Fitting an antibody to a helical face of a DUF465 protein

An arginine stands in the middle of the surface we are looking at, on a helix it shares with an aspartate, a tyrosine and several greasy side chains. Our target is a DUF465 domain-containing protein from Gammaproteobacteria, and our binder is an antibody Fv. Every structure and every verdict on binding here comes from computation, with nothing measured at the bench.

The target reads: MFEQDEEIVESLLDNNKNFRRLYNKHCQLKSKVKEANEGSVMIDNLYLEELKKEKLYIKDRLSVIIEDYRHTHT

The starting antibody reads: VH: EVQLVESGGGLVKPGGSLKLSCAASGFNFKLYEFSWVRQTPEKRLEWVATIMAMTGTTYYPDSVKGRFTISRDNAKNSLYLQMSSLRSEDTAMYYCARLDLSASSDEWVYYWGQGTSVTVSS VL: EIVLTQSPALMAASPGEKVTITCSVSLSDDLTYFFWYQQKSETSPKPWIYGGSNLASGVPVRFSGSGSGTSYSLTISSMEAEDAATYYCQQHYLPYQTFGGGTKLEIK

Numbering runs sequentially along each chain. Antibody residues are marked heavy-chain or light-chain, and unmarked ones belong to the target. Our arginine is Arg61. At the start, heavy-chain CDR-H2 lies against Asp60, CDR-H3 reaches from Arg61 across to Asn16, and the light chain covers Arg21, Glu50 and Tyr57. Each round alters the current lead, the best design so far, and is compared with it.

We begin with heavy-chain W108L in CDR-H3, where the tryptophan rests against Asn18, Leu22 and Ile65. The design ranks about level with the start, which remains the lead. The leucine only grazes Asn18 and Arg61, and heavy-chain Asp106 loses a backbone hydrogen bond to Asn18, while light-chain Tyr33 gains a bond to that residue. The big ring appears dispensable.

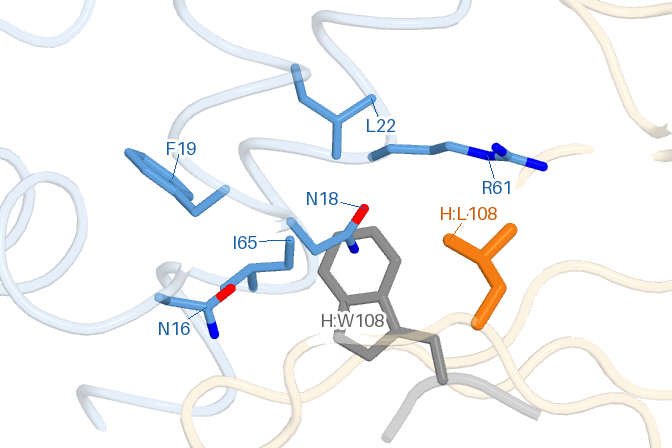
Heavy-chain W108L near Asn18, Leu22 and Ile65, with the old side chain gray, the new one orange and target residues blue. Dashes in these pictures mark polar contacts in a single prediction; the text follows the consensus of the predictions, so the two can differ.

Round two makes heavy-chain Y110D, replacing a CDR-H3 tyrosine that just brushes Arg61. By the model, this variant is far less likely to bind, and we discard it. No reliable pose emerges. So faint a contact does not explain the loss; perhaps the tyrosine supports the loop itself.

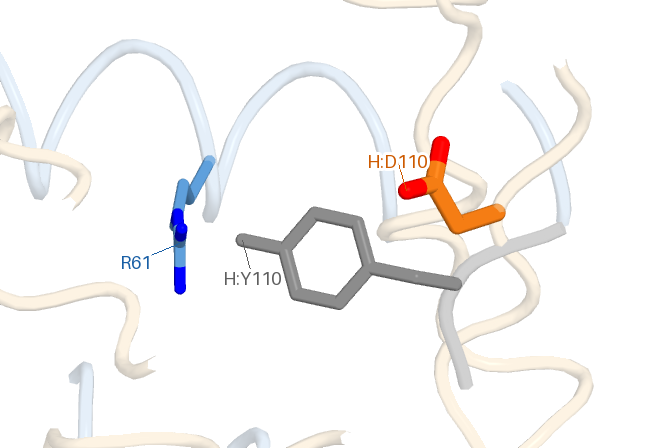
Heavy-chain Y110D, shown with Arg61.

Next comes light-chain H92D in CDR-L3, where the histidine hydrogen-bonds to Tyr57 and Arg61. The modelled interaction gets stronger, and this becomes the current lead. The aspartate forms a salt bridge with Arg61, and light-chain Leu94 now packs against that arginine too. A full negative charge probably suits it better than a mostly neutral histidine does.

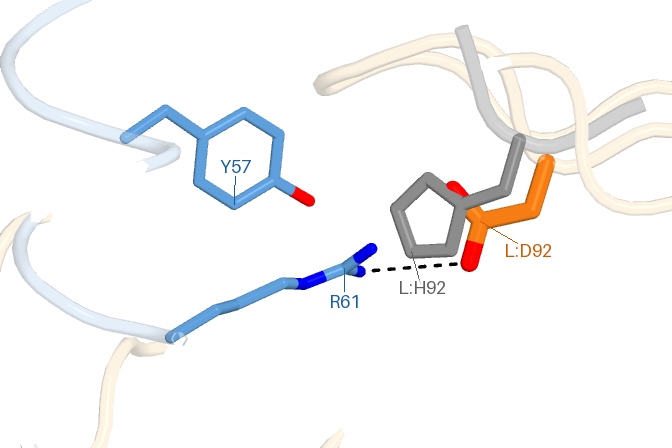
Light-chain H92D beside Tyr57 and Arg61.

Round four tries heavy-chain S104Y, at a CDR-H3 serine that only skims Asn16 and Asp68. The ranking hardly moves, so the serine stays. Yet the tyrosine packs against Tyr69, Thr72 and His73 and hydrogen-bonds to each, through the backbone in the case of Tyr69. Contacts so near the target's possibly mobile end may be worth little.

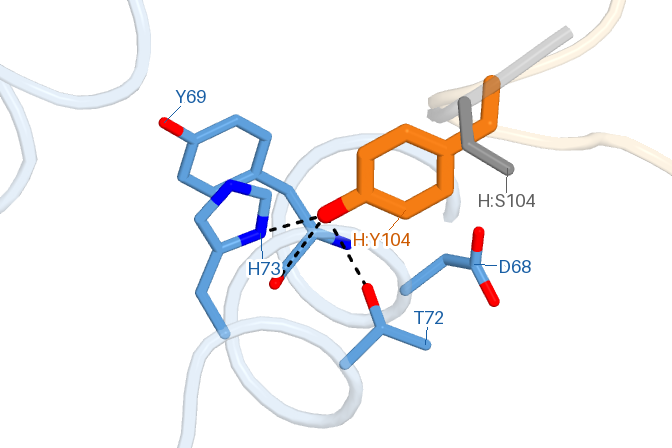
Heavy-chain S104Y with Asp68, Tyr69, Thr72 and His73.

Round five pairs heavy-chain E33K with heavy-chain W108Y. The CDR-H1 glutamate makes a salt bridge with Arg61, and the tryptophan still lies on Asn18, Leu22 and Ile65. The pair scores far below the lead and is dropped. The model cannot place the antibody with confidence. Putting a positive charge opposite Arg61 is the natural suspect, though the two replacements are not separated.

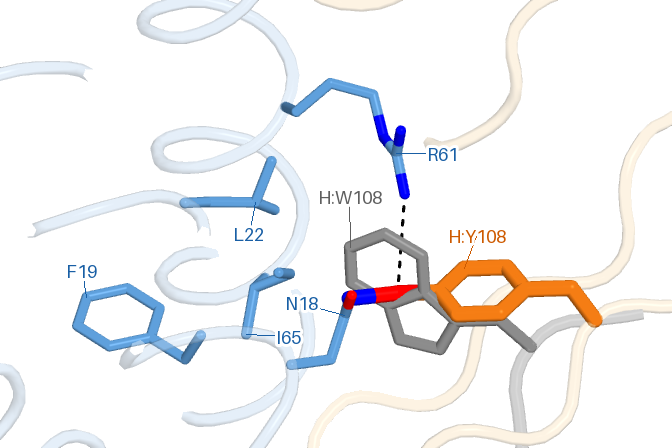
Heavy-chain W108Y among Asn18, Leu22, Arg61 and Ile65.

Now heavy-chain E33T changes that same bridging glutamate alone. We get what is expected to be a weaker binder, and leave it behind. The threonine scarcely reaches Asp60, and the salt bridge is gone. Heavy-chain Leu101 also slips off Arg61 and Val64 toward Asp68, suggesting that the charge pair helps hold neighbouring contacts in place.

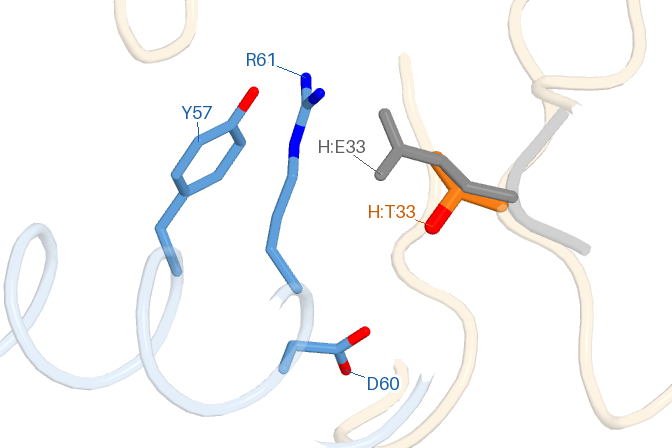
Heavy-chain E33T near Tyr57, Asp60 and Arg61.

Heavy-chain E33Y then puts an aromatic ring in place of the glutamate that pairs with Arg61. It ranks far lower, and the glutamate stays. The tyrosine packs on Tyr57, Asp60, Arg61 and Val64, with hydrogen bonds to Asp60 and the backbone of Tyr57 and Arg61. These evidently cannot stand in for the negative charge, which every variant here has lost.

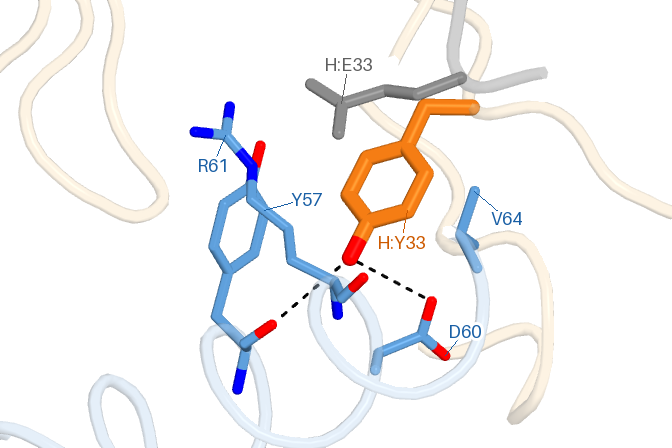
Heavy-chain E33Y with Tyr57, Asp60, Arg61 and Val64.

Round eight combines heavy-chain A53M and light-chain D92L. The CDR-H2 alanine hydrogen-bonds through its backbone to Asp60, and the aspartate bridges to Arg61. The modelled interaction gets much weaker, and neither is kept. There is no trustworthy pose to inspect, so crowding near Asp60, the missing charge, or both could be responsible.

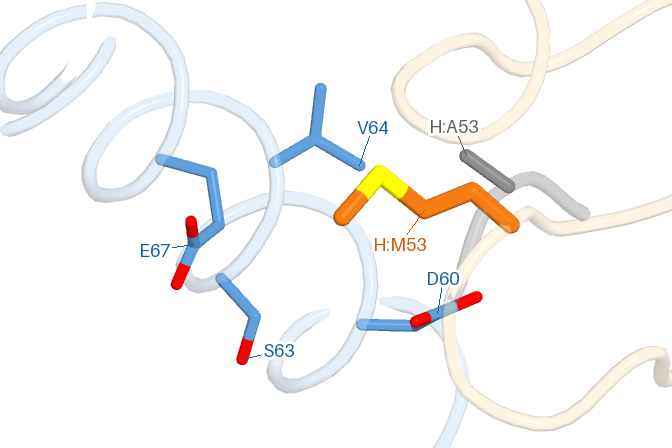
Heavy-chain A53M near Asp60, Ser63, Val64 and Glu67.

With heavy-chain A53I, only the alanine and its backbone link to Asp60 are in play. This one scores far below the lead, which stands. Again the pose is uncertain. The likely reading is that the loop sits too close to the helix for a bulky side chain, which would fit the methionine result as well.

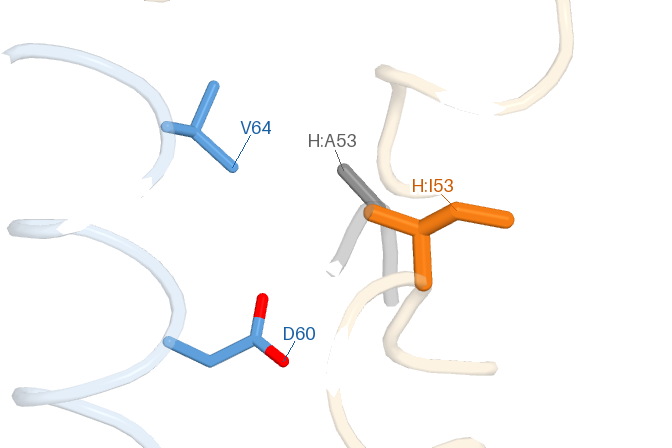
Heavy-chain A53I beside Asp60 and Val64.

Round ten brings heavy-chain L99W and light-chain L31Q. The first leucine, in CDR-H3, grazes Arg61; the second, in CDR-L1, packs on Leu22, Lys25, Glu54 and Ile58. Predicted binding is essentially unchanged, and we keep both leucines. The tryptophan still only grazes Arg61, and the glutamine retains just Lys25. Light-chain backbone bonds to Arg21 disappear, while heavy-chain Glu33 gains contact with Tyr57. The changes may be individually minor or may offset each other.

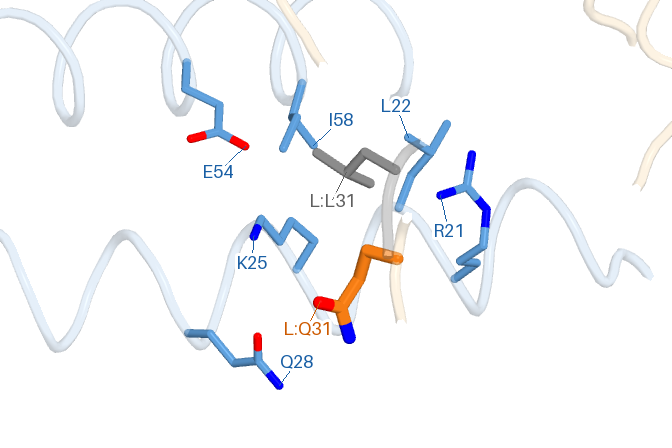
Light-chain L31Q among Arg21, Leu22, Lys25, Glu54 and Ile58.

Back in CDR-H2, heavy-chain T55R replaces a threonine that bonds to Asp60 through both side chain and backbone. The variant ranks alongside the lead without displacing it. The arginine keeps the backbone bond and leans on Leu56, forming no salt bridge with Asp60. The backbone seems to be what matters here.

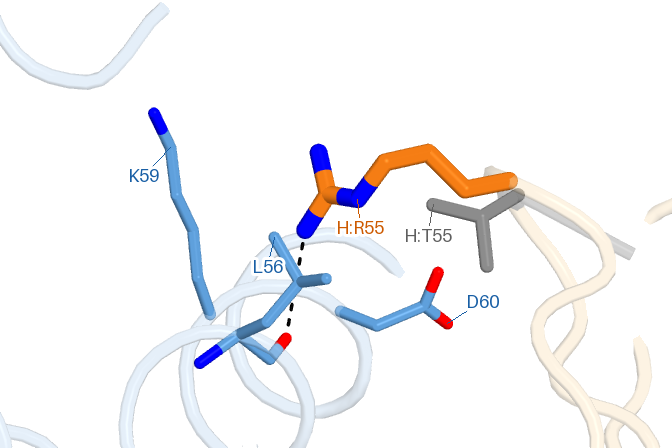
Heavy-chain T55R near Leu56, Lys59 and Asp60.

Round twelve joins heavy-chain M54Y with light-chain D30Q. The methionine lies along Asp60, Ser63, Val64 and Glu67, with a backbone bond to Asp60, and the CDR-L1 aspartate has a backbone bond to Arg21. The design is about as likely to bind as before, by the model, so the lead holds. The tyrosine loses Glu67 and the backbone bond but keeps the remaining packing, and the glutamine still bonds to Arg21. Preserving that much may be enough.

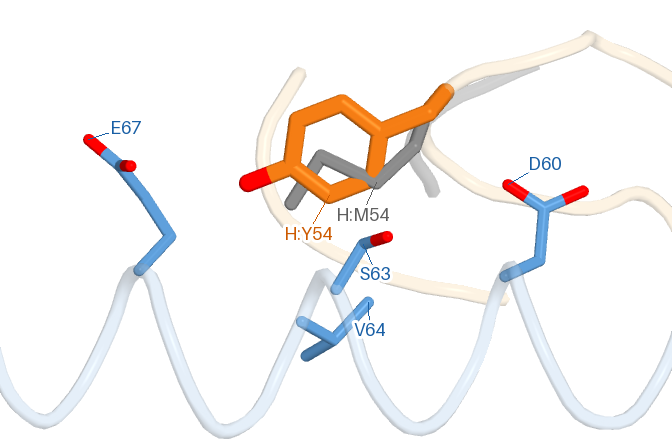
Heavy-chain M54Y along Asp60, Ser63, Val64 and Glu67.

We turn to heavy-chain L31R in CDR-H1, where the leucine makes only glancing contact with Val64, Glu67 and His71. The result is expected to be a stronger binder and takes over as the current lead. The arginine packs against His71 and hydrogen-bonds to it, while elsewhere some packing on Ile58 and Ile65 is lost. A long polar side chain plausibly suits this exposed rim, and the nearby acidic Glu67 may help, although no salt bridge appears.

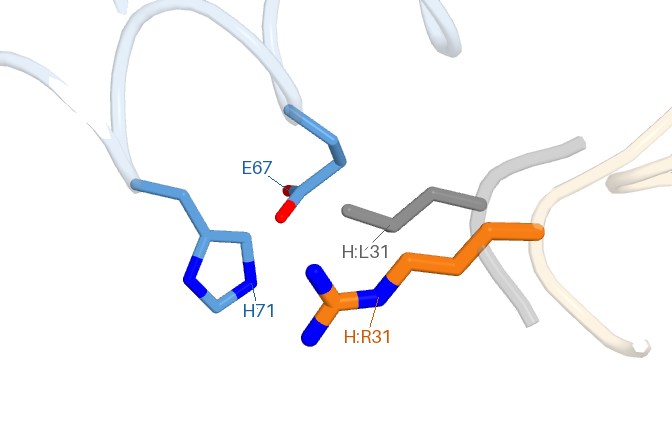
Heavy-chain L31R with Glu67 and His71.

Round fourteen makes heavy-chain L101K, at a CDR-H3 leucine nestled against Arg61, Val64 and Ile65. This ranks lower and is set aside. The lysine touches the same residues but brings its positive charge close to Arg61. Repulsion, along with the cost of holding a charge against a greasy patch, probably accounts for the drop.

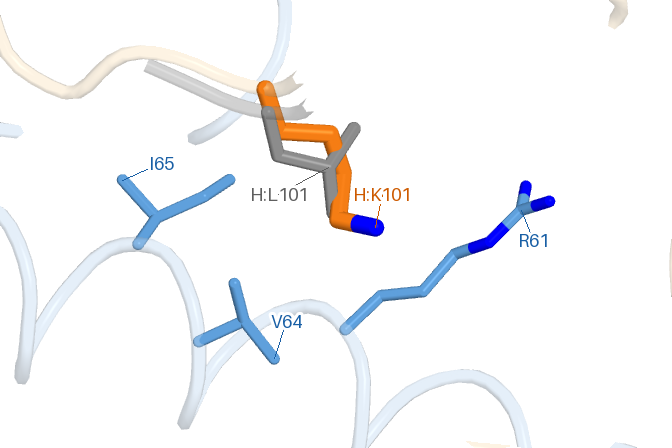
Heavy-chain L101K against Arg61, Val64 and Ile65.

Heavy-chain S104Y now returns on the newer lead, where the serine just brushes Asp68. It scores neither clearly above nor below, and is not adopted. The tyrosine makes the same packing and hydrogen bonds with Tyr69, Thr72 and His73 as before, reinforcing the impression that this end of the target offers little.

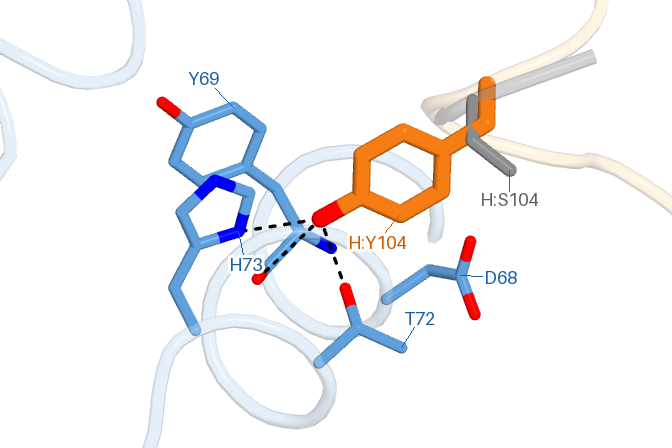
Heavy-chain S104Y near Asp68, Tyr69, Thr72 and His73.

Round sixteen combines heavy-chain W108L with light-chain P95Y. The tryptophan currently packs on Asn18, Leu22 and Arg61, and the CDR-L3 proline on Tyr57. Together they score above the current lead, and both are carried forward. The tyrosine keeps Tyr57 and extends to Glu50 and Lys53, packing on and hydrogen-bonding to both. Heavy-chain Tyr59 gains a bond to the Tyr57 backbone, though heavy-chain Lys65 comes near the like-charged Lys53. The leucine again makes little contact, and bonding to Asn18 passes from heavy-chain Asp106 to light-chain Tyr33. Since heavy-chain W108L was neutral earlier, the tyrosine is the likelier contributor, but it is never tested alone.

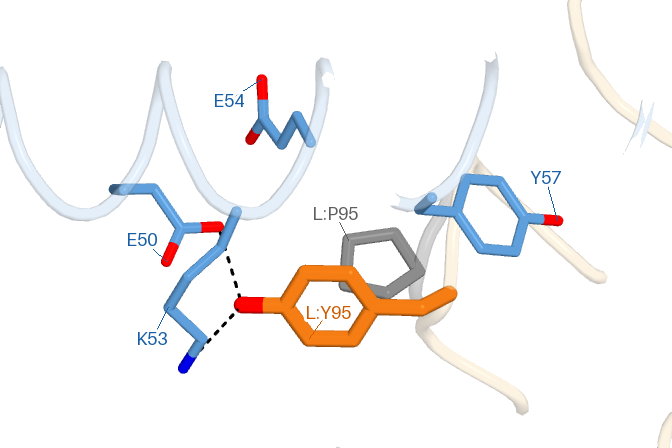
Light-chain P95Y with Glu50, Lys53, Glu54 and Tyr57.

Round seventeen is light-chain D30S, at the aspartate whose backbone bonds to Arg21. The modelled interaction holds steady, and the aspartate remains. Serine keeps the same bond, as glutamine did, which suggests the side chain matters little.

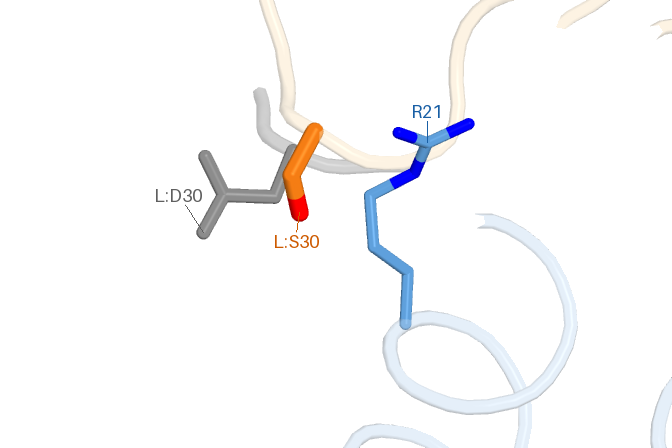
Light-chain D30S beside Arg21.

The best design overall is the one from round sixteen, carrying heavy-chain L31R and W108L and light-chain H92D and P95Y. It ranks far higher than the start, and its interface is predicted with confidence.

Its sequence is: VH: EVQLVESGGGLVKPGGSLKLSCAASGFNFKRYEFSWVRQTPEKRLEWVATIMAMTGTTYYPDSVKGRFTISRDNAKNSLYLQMSSLRSEDTAMYYCARLDLSASSDELVYYWGQGTSVTVSS VL: EIVLTQSPALMAASPGEKVTITCSVSLSDDLTYFFWYQQKSETSPKPWIYGGSNLASGVPVRFSGSGSGTSYSLTISSMEAEDAATYYCQQDYLYYQTFGGGTKLEIK

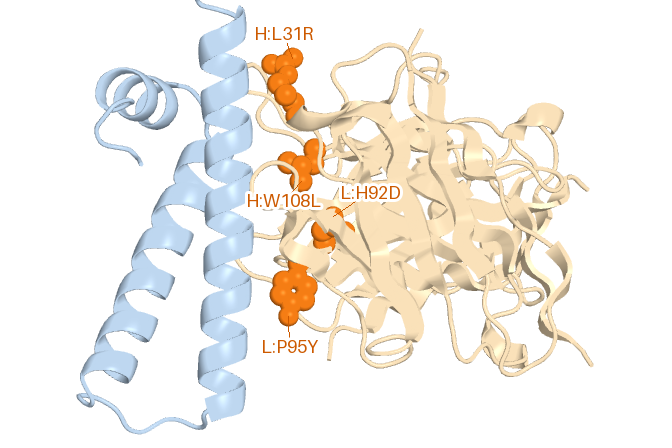
The whole final complex, with the target pale blue, the binder pale orange and side chains that differ from the start as orange spheres.

So what does this target want? The predictions favor negative charge facing Arg61, above all the glutamate at heavy-chain 33. Aspartate at light-chain 92 also helps, although its salt bridge is not evident in the final model. They favor a small residue at heavy-chain 53, where the CDR-H2 backbone meets Asp60, and an uncharged, greasy one at heavy-chain 101 over Val64 and Ile65. At the rims, they favor arginine at heavy-chain 31, which in the final model packs on His71 without the earlier hydrogen bond, and probably tyrosine at light-chain 95, spanning Glu50, Lys53 and Tyr57.

They count against positive charge near Arg61, bulk at heavy-chain 53, and trading heavy-chain Tyr110 for aspartate. Heavy-chain 55, 104 and 108 and light-chain 30 look more forgiving. And in these models, added contacts alone are a poor guide: they bring no gain at the target's tail and do not make up for a lost salt bridge at its center.